A binder for this site on the SiaC family regulatory phosphoprotein domain-containing protein from Alphaproteobacteria faced a problem of mixed chemistry. It had to cover nonpolar side chains on the target's helices while accommodating the acidic, basic and hydrogen-bonding groups around them. All structures and binding changes described here were predicted by a computational model, and none was measured.

Target sequence: MVEHIKIMGTRSSPTVECNPETLVLHLAGESYPENTFDFYKPIAAWLESVLDQDDDDRPVTLNVELAYLNTGSIKSMMDMLDRLDEAHEDGRVVKVIWLCDPDNERIIELAEELLEDVSLPYQIITD

Starting minibinder, 79 residues: HETKEDITRIAYRQFKEVLKQDHPSEEEAVYIGSKVPAKIFIKIRKKGEYKEEFDDLLESLEKEFVELVQKYYLRRKNQ

Predicted complex (target, then binder):
Amino acid sequence: MVEHIKIMGTRSSPTVECNPETLVLHLAGESYPENTFDFYKPIAAWLESVLDQDDDDRPVTLNVELAYLNTGSIKSMMDMLDRLDEAHEDGRVVKVIWLCDPDNERIIELAEELLEDVSLPYQIITD
Amino acid sequence: HETKEDITRIAYRQFKEVLKQDHPSEEEAVYIGSKVPAKIFIKIRKKGEYKEEFDDLLESLEKEFVELVQKYYLRRKNQ
């Protein structure tokens, strides 16, 4: 029922894959799209649909390889993190992986700031 | 509770502090200045005080602050 979303990245918008077979939501690149909320709306809806399926207990993974986020993208990320954390508190197996270039101190700091208050398991990978 | 006017006032105050600092490049100054609204958003969101009506304001402030830093550096080049 849940669709497979594939969005090709541009200079200002990330590559996105929302994979219904693996339940991995993957974001890569830089995120400052022209209309950030319109860009993330279908992605957030996909995540909501996966998490609302009562008969599916497979793990859900948010896999982030973003090197830059504008303010609107940060909001969308925090909304998705909040939803995943709610699912985690309700017993769903979820995790977040954020892959950061070790030389990109600013994205590492952002990832740490966004993830410091979640209850779900996460990794910030700086290899 | 915070209003759009409160957020705007706080954002411009923090942005003015960014412009007072010495930055190694225009690109660095643009980055730091453009992130003032993001820092405010993260703070109000963690306090539970975020409202959807702030979305357009914060996005427009981010764009405006980029433009203001670029104008500042253009004036320095023309002097």

The binder met the target mainly through helix 2, with help from helix 3. Each variant was made from the running best and compared with it.

## Variant 1: R45V

R45V, in helix 2, was far inferior to the start by the score and was dropped. Binder R45 had lain against target M78 and D79, hydrogen-bonded to the M78 backbone and formed salt bridges with D79 and D82. With valine, no reliable complex was predicted, plausibly because a short, neutral side chain could neither reach nor complement that acidic pair.

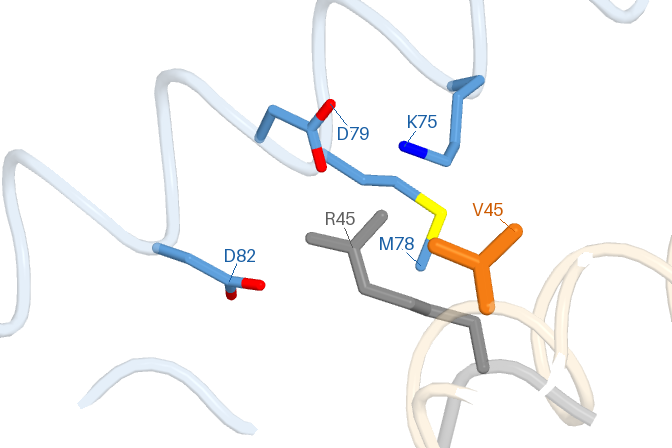
R45V is shown with the old side chain in gray, the new one in orange, and target K75, M78, D79 and D82 in blue. Dashes in these pictures mark polar contacts in a single prediction; a bond that most other predictions lack is treated as absent in the text.

## Variant 2: F54Y

F54Y, in helix 3, left the score essentially unchanged and was not kept. Neither ring made lasting contact with the target, so the added hydroxyl apparently had nothing to offer the interface.

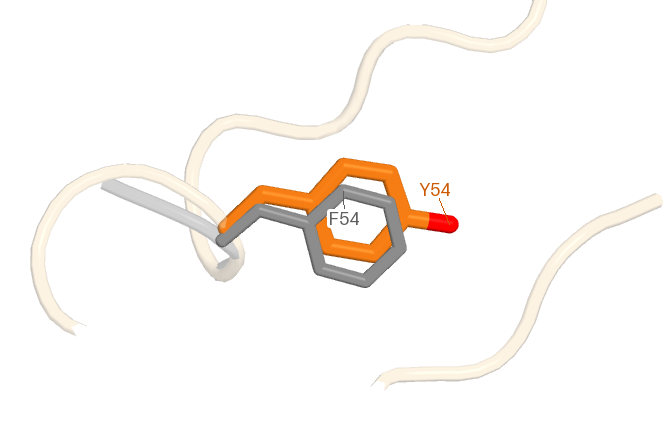
F54Y is shown, with no target residue near enough to draw.

## Variant 3: P37I

P37I, in helix 2, scored as far inferior and was set aside. The proline had only grazed target T71, and the mutant could not be placed with confidence. Removing a proline often helps a helix, and the contacts did not explain this loss.

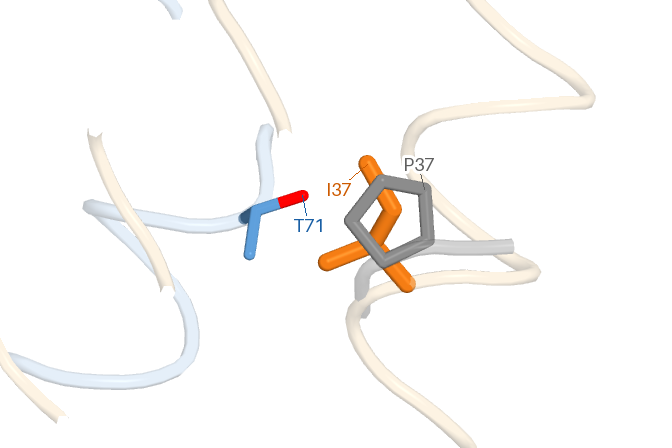
P37I is shown beside target T71.

## Variant 4: Y31D and E62H

Combining Y31D in helix 2 with E62H in helix 3 gave a far inferior score, so neither was retained. Binder Y31 had rested against target Y68 and R106, while binder E62 had touched target N70 and hydrogen-bonded to the backbone and side chain of T71. The variant had no dependable binding mode. Losing the ring, the carboxylate or both could have been responsible.

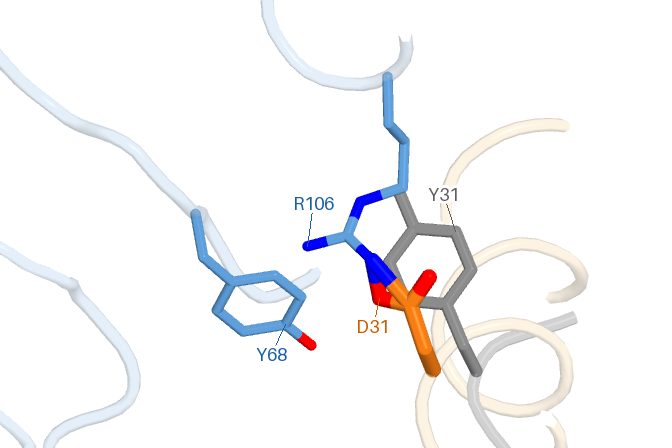
Y31D is shown with target Y68 and R106.

## Variant 5: Y31V and K46Y

The helix 2 pair Y31V and K46Y was also far inferior by the score, leaving the start as the running best. Binder K46 had formed salt bridges with target E116 and D117 and a hydrogen bond to the E113 backbone. Tyrosine lacked that charge, and valine offered less packing surface at position 31. No convincing complex emerged, and the two effects could not be separated.

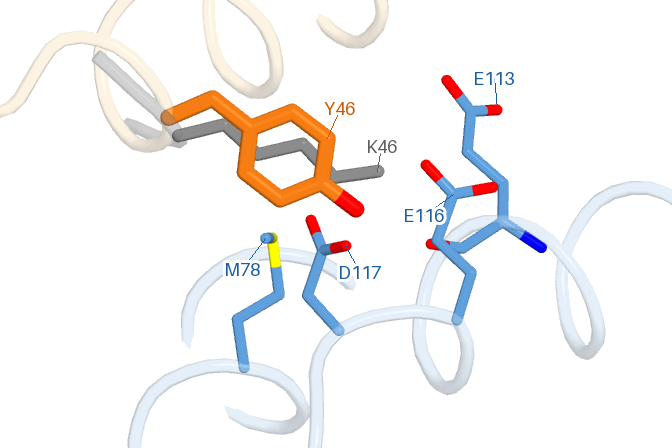
K46Y is laid onto the earlier design's pose, near target M78, E113, E116 and D117.

## Variant 6: A38S

A38S, in helix 2, was far superior by the score and became the running best. Alanine had packed against target T71 and hydrogen-bonded to it through the backbone. Serine kept the backbone bond and added one from its side chain, suggesting that a small hydroxyl group suited this polar spot. Binder F41 also gained contact with target T71, while binder D55 lost its contacts with target F37 and K75.

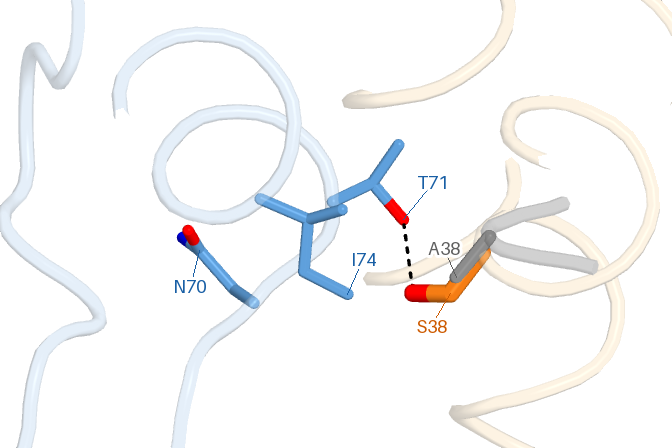
A38S is shown with target N70, T71 and I74.

## Variant 7: I32M and E62Q

By the score, I32M in helix 2 with E62Q in helix 3 was far inferior, and both were discarded. Methionine gave up the isoleucine's contact with target R106, whereas glutamine preserved the glutamate's contacts with target N70 and T71. Binder Y31 and K35 came away from target Y68, and K35 lost its hydrogen bond to the target L69 backbone. These losses may have outweighed a restored salt bridge between binder D55 and target K75, but neither mutation could be singled out.

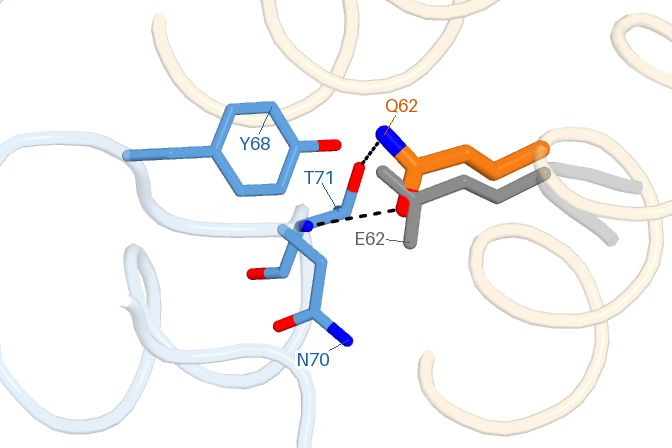
E62Q is shown with target Y68, N70 and T71.

## Variant 8: P37I and V69A

P37I with V69A, in helix 3, earned a superior score, and both joined A38S in the running best. Binder I37 packed against target T71, while position 69 had no stable target contact before or after. Binder S34 gained contact with target Y68, although binder K35 lost its hold on target Y68 and L69, and binder E28 its salt bridge to target R106.

P37I alone had fared badly, so its effect apparently depended on context. The difference could have come from S38, A69 or both.

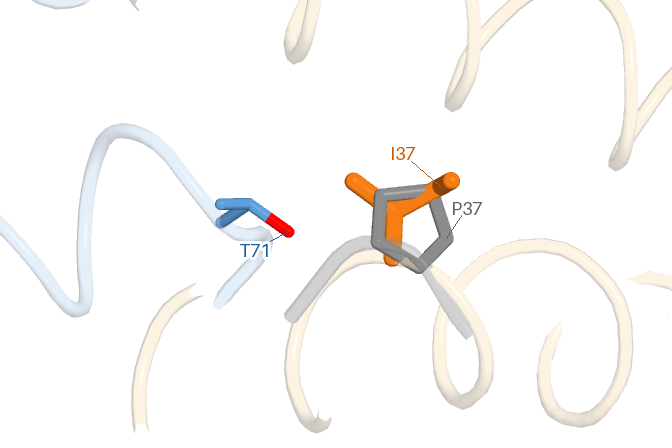
P37I is shown next to target T71.

## Variant 9: I42W

I42W, in helix 2, was far inferior by the score and went no further. The isoleucine had nestled among target I74, E113 and L114. Tryptophan yielded no trustworthy placement, probably because its large, flat ring fitted that space poorly.

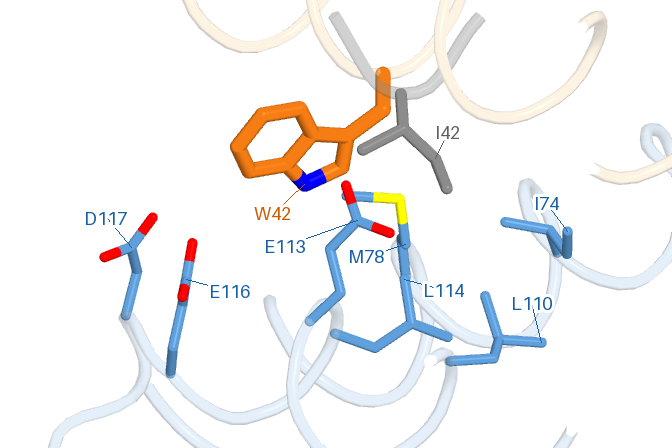
I42W is laid onto the earlier design's pose, among target residues including I74, M78, E113 and L114.

## Variant 10: Y31R

Y31R scored about level with the running best and was not adopted. Tyrosine had leaned on target R106, whereas arginine formed a salt bridge with target E30 and lay against Y68. Meanwhile binder K35 came close to the similarly charged target R106, and binder E62 lost contact with target N70. The gains and costs may have cancelled.

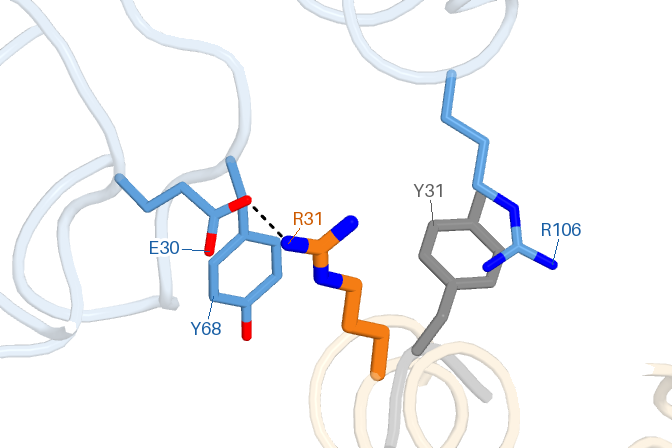
Y31R is shown with target E30, Y68 and R106.

## Variant 11: I32S

I32S proved superior by the score and was carried forward. Neither residue touched the target consistently in this comparison, but binder E28 regained its salt bridge with target R106 as binder S34 lost contact with target Y68. The benefit was perhaps indirect, with the smaller, polar residue letting helix 2 settle differently.

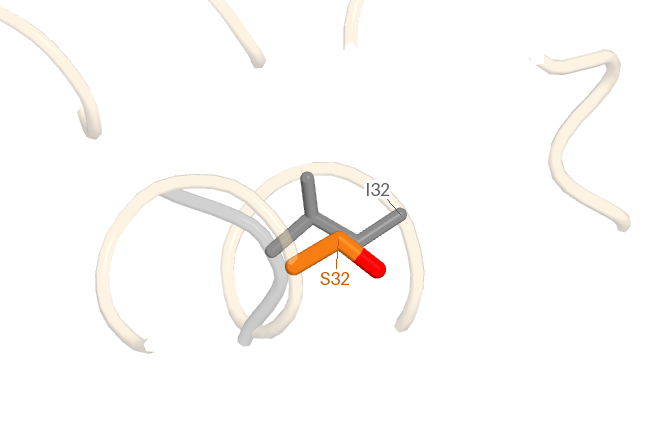
I32S is shown, with no target residue within drawing range.

## Variant 12: E52D

The score barely moved with E52D, in helix 3, so glutamate stayed. Both acids formed a salt bridge with target K75, which evidently tolerated the shorter side chain.

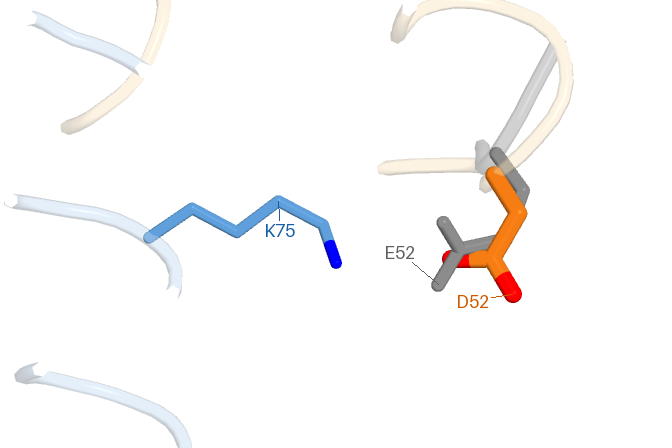
E52D is shown with target K75.

## Variant 13: K43S

K43S was roughly tied with the running best and was left out. Although it sat in helix 2, position 43 engaged the target with neither side chain, which probably explained the indifference.

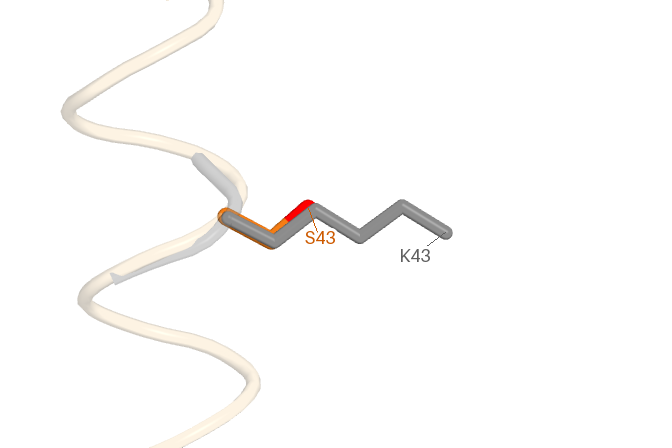
K43S is shown, with no target residue close enough to appear.

## Variant 14: E27K

With E27K, in helix 2, the design was superior by the score and became the running best. Glutamate had merely brushed target R106, while lysine made a salt bridge with target E30, a likely source of the gain. Binder Y31 also acquired a hydrogen bond to target E30, and binder S38 packed against target T71. One possible cost was that binder K35 approached the positive target R106.

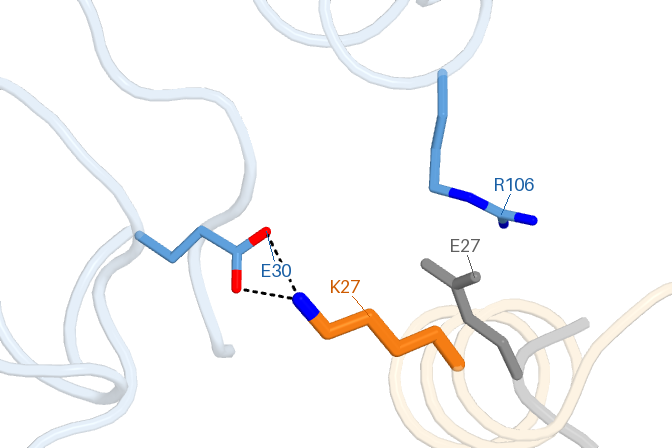
E27K is shown with target E30 and R106.

## Variant 15: I42T

I42T gave a far inferior score and was rejected. Isoleucine had contacted target I74, E113 and L114, and the smaller, more polar threonine left the binding mode uncertain. Together with the tryptophan result, this suggested a need for nonpolar bulk of a particular size.

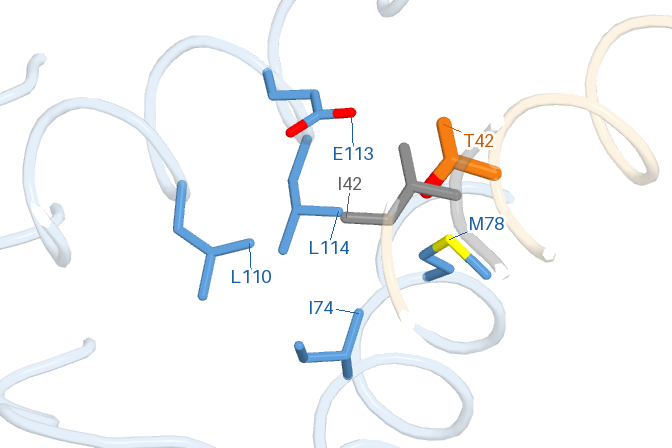
I42T is shown with target I74, M78, L110, E113 and L114.

## Variant 16: R45M and Y50Q

R45M with the loop mutation Y50Q was far inferior by the score, and neither was kept. Methionine still touched target M78 but lost the salt bridges to D79 and D82. Glutamine lost the tyrosine's contact with target K75, and binder S38 no longer packed against target T71. The result fitted a need for positive charge at position 45, as with R45V, though Y50Q may have contributed.

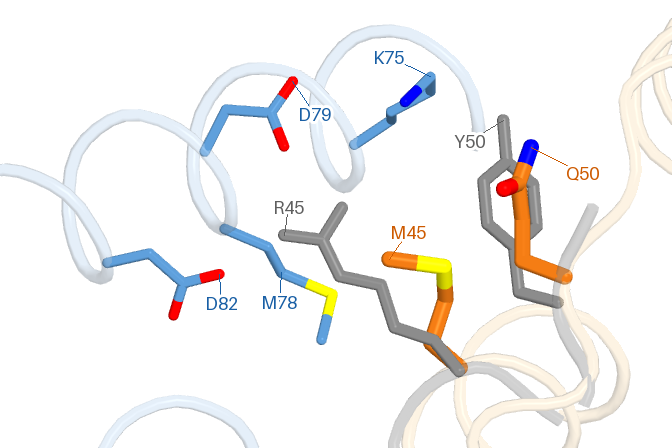
R45M and Y50Q are shown with target K75, M78, D79 and D82.

## The resulting design

The overall best was variant 14, carrying E27K, I32S, P37I, A38S and V69A. It was far superior to the start by the score, with a confidently predicted interface.

Final sequence: HETKEDITRIAYRQFKEVLKQDHPSEKEAVYSGSKVISKIFIKIRKKGEYKEEFDDLLESLEKEFVELAQKYYLRRKNQ

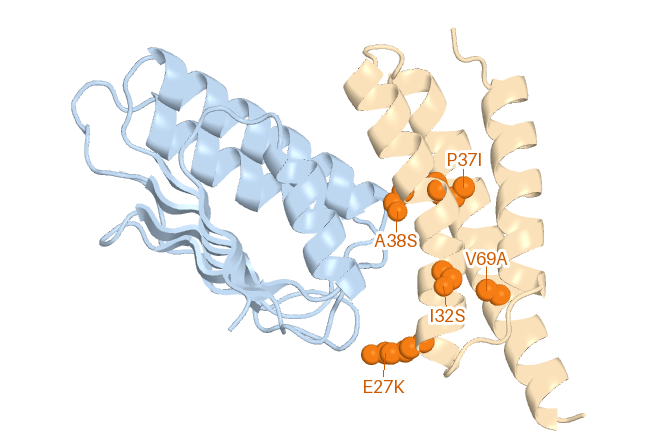
The final complex is shown with the target in pale blue, the binder in pale orange and the side chains that differ from the start as orange spheres.

The predictions favored a nonpolar center on helix 2, with binder F41 against target T71, I74 and K75, and a medium-sized I42 against target I74, E113 and L114. Around target T71 they favored a small, polar S38, accompanied by hydrogen bonds from binder E62 and, in this background, packing from I37.

Complementary charges flanked that center. At one end, binder R45 paired with target D79 and D82, and binder K46 with target E116 and D117. At the other, binder K27, E28 and K35 paired with target E30, R106 and E109 respectively, while binder Y31, S32 and S34 hydrogen-bonded to target E30, R106 and Y68.

The predictions argued against a very bulky or a small polar residue at binder position 42, and against removing the charge at 45. Replacing K46 or E62 also looked risky, although each was changed only alongside another mutation.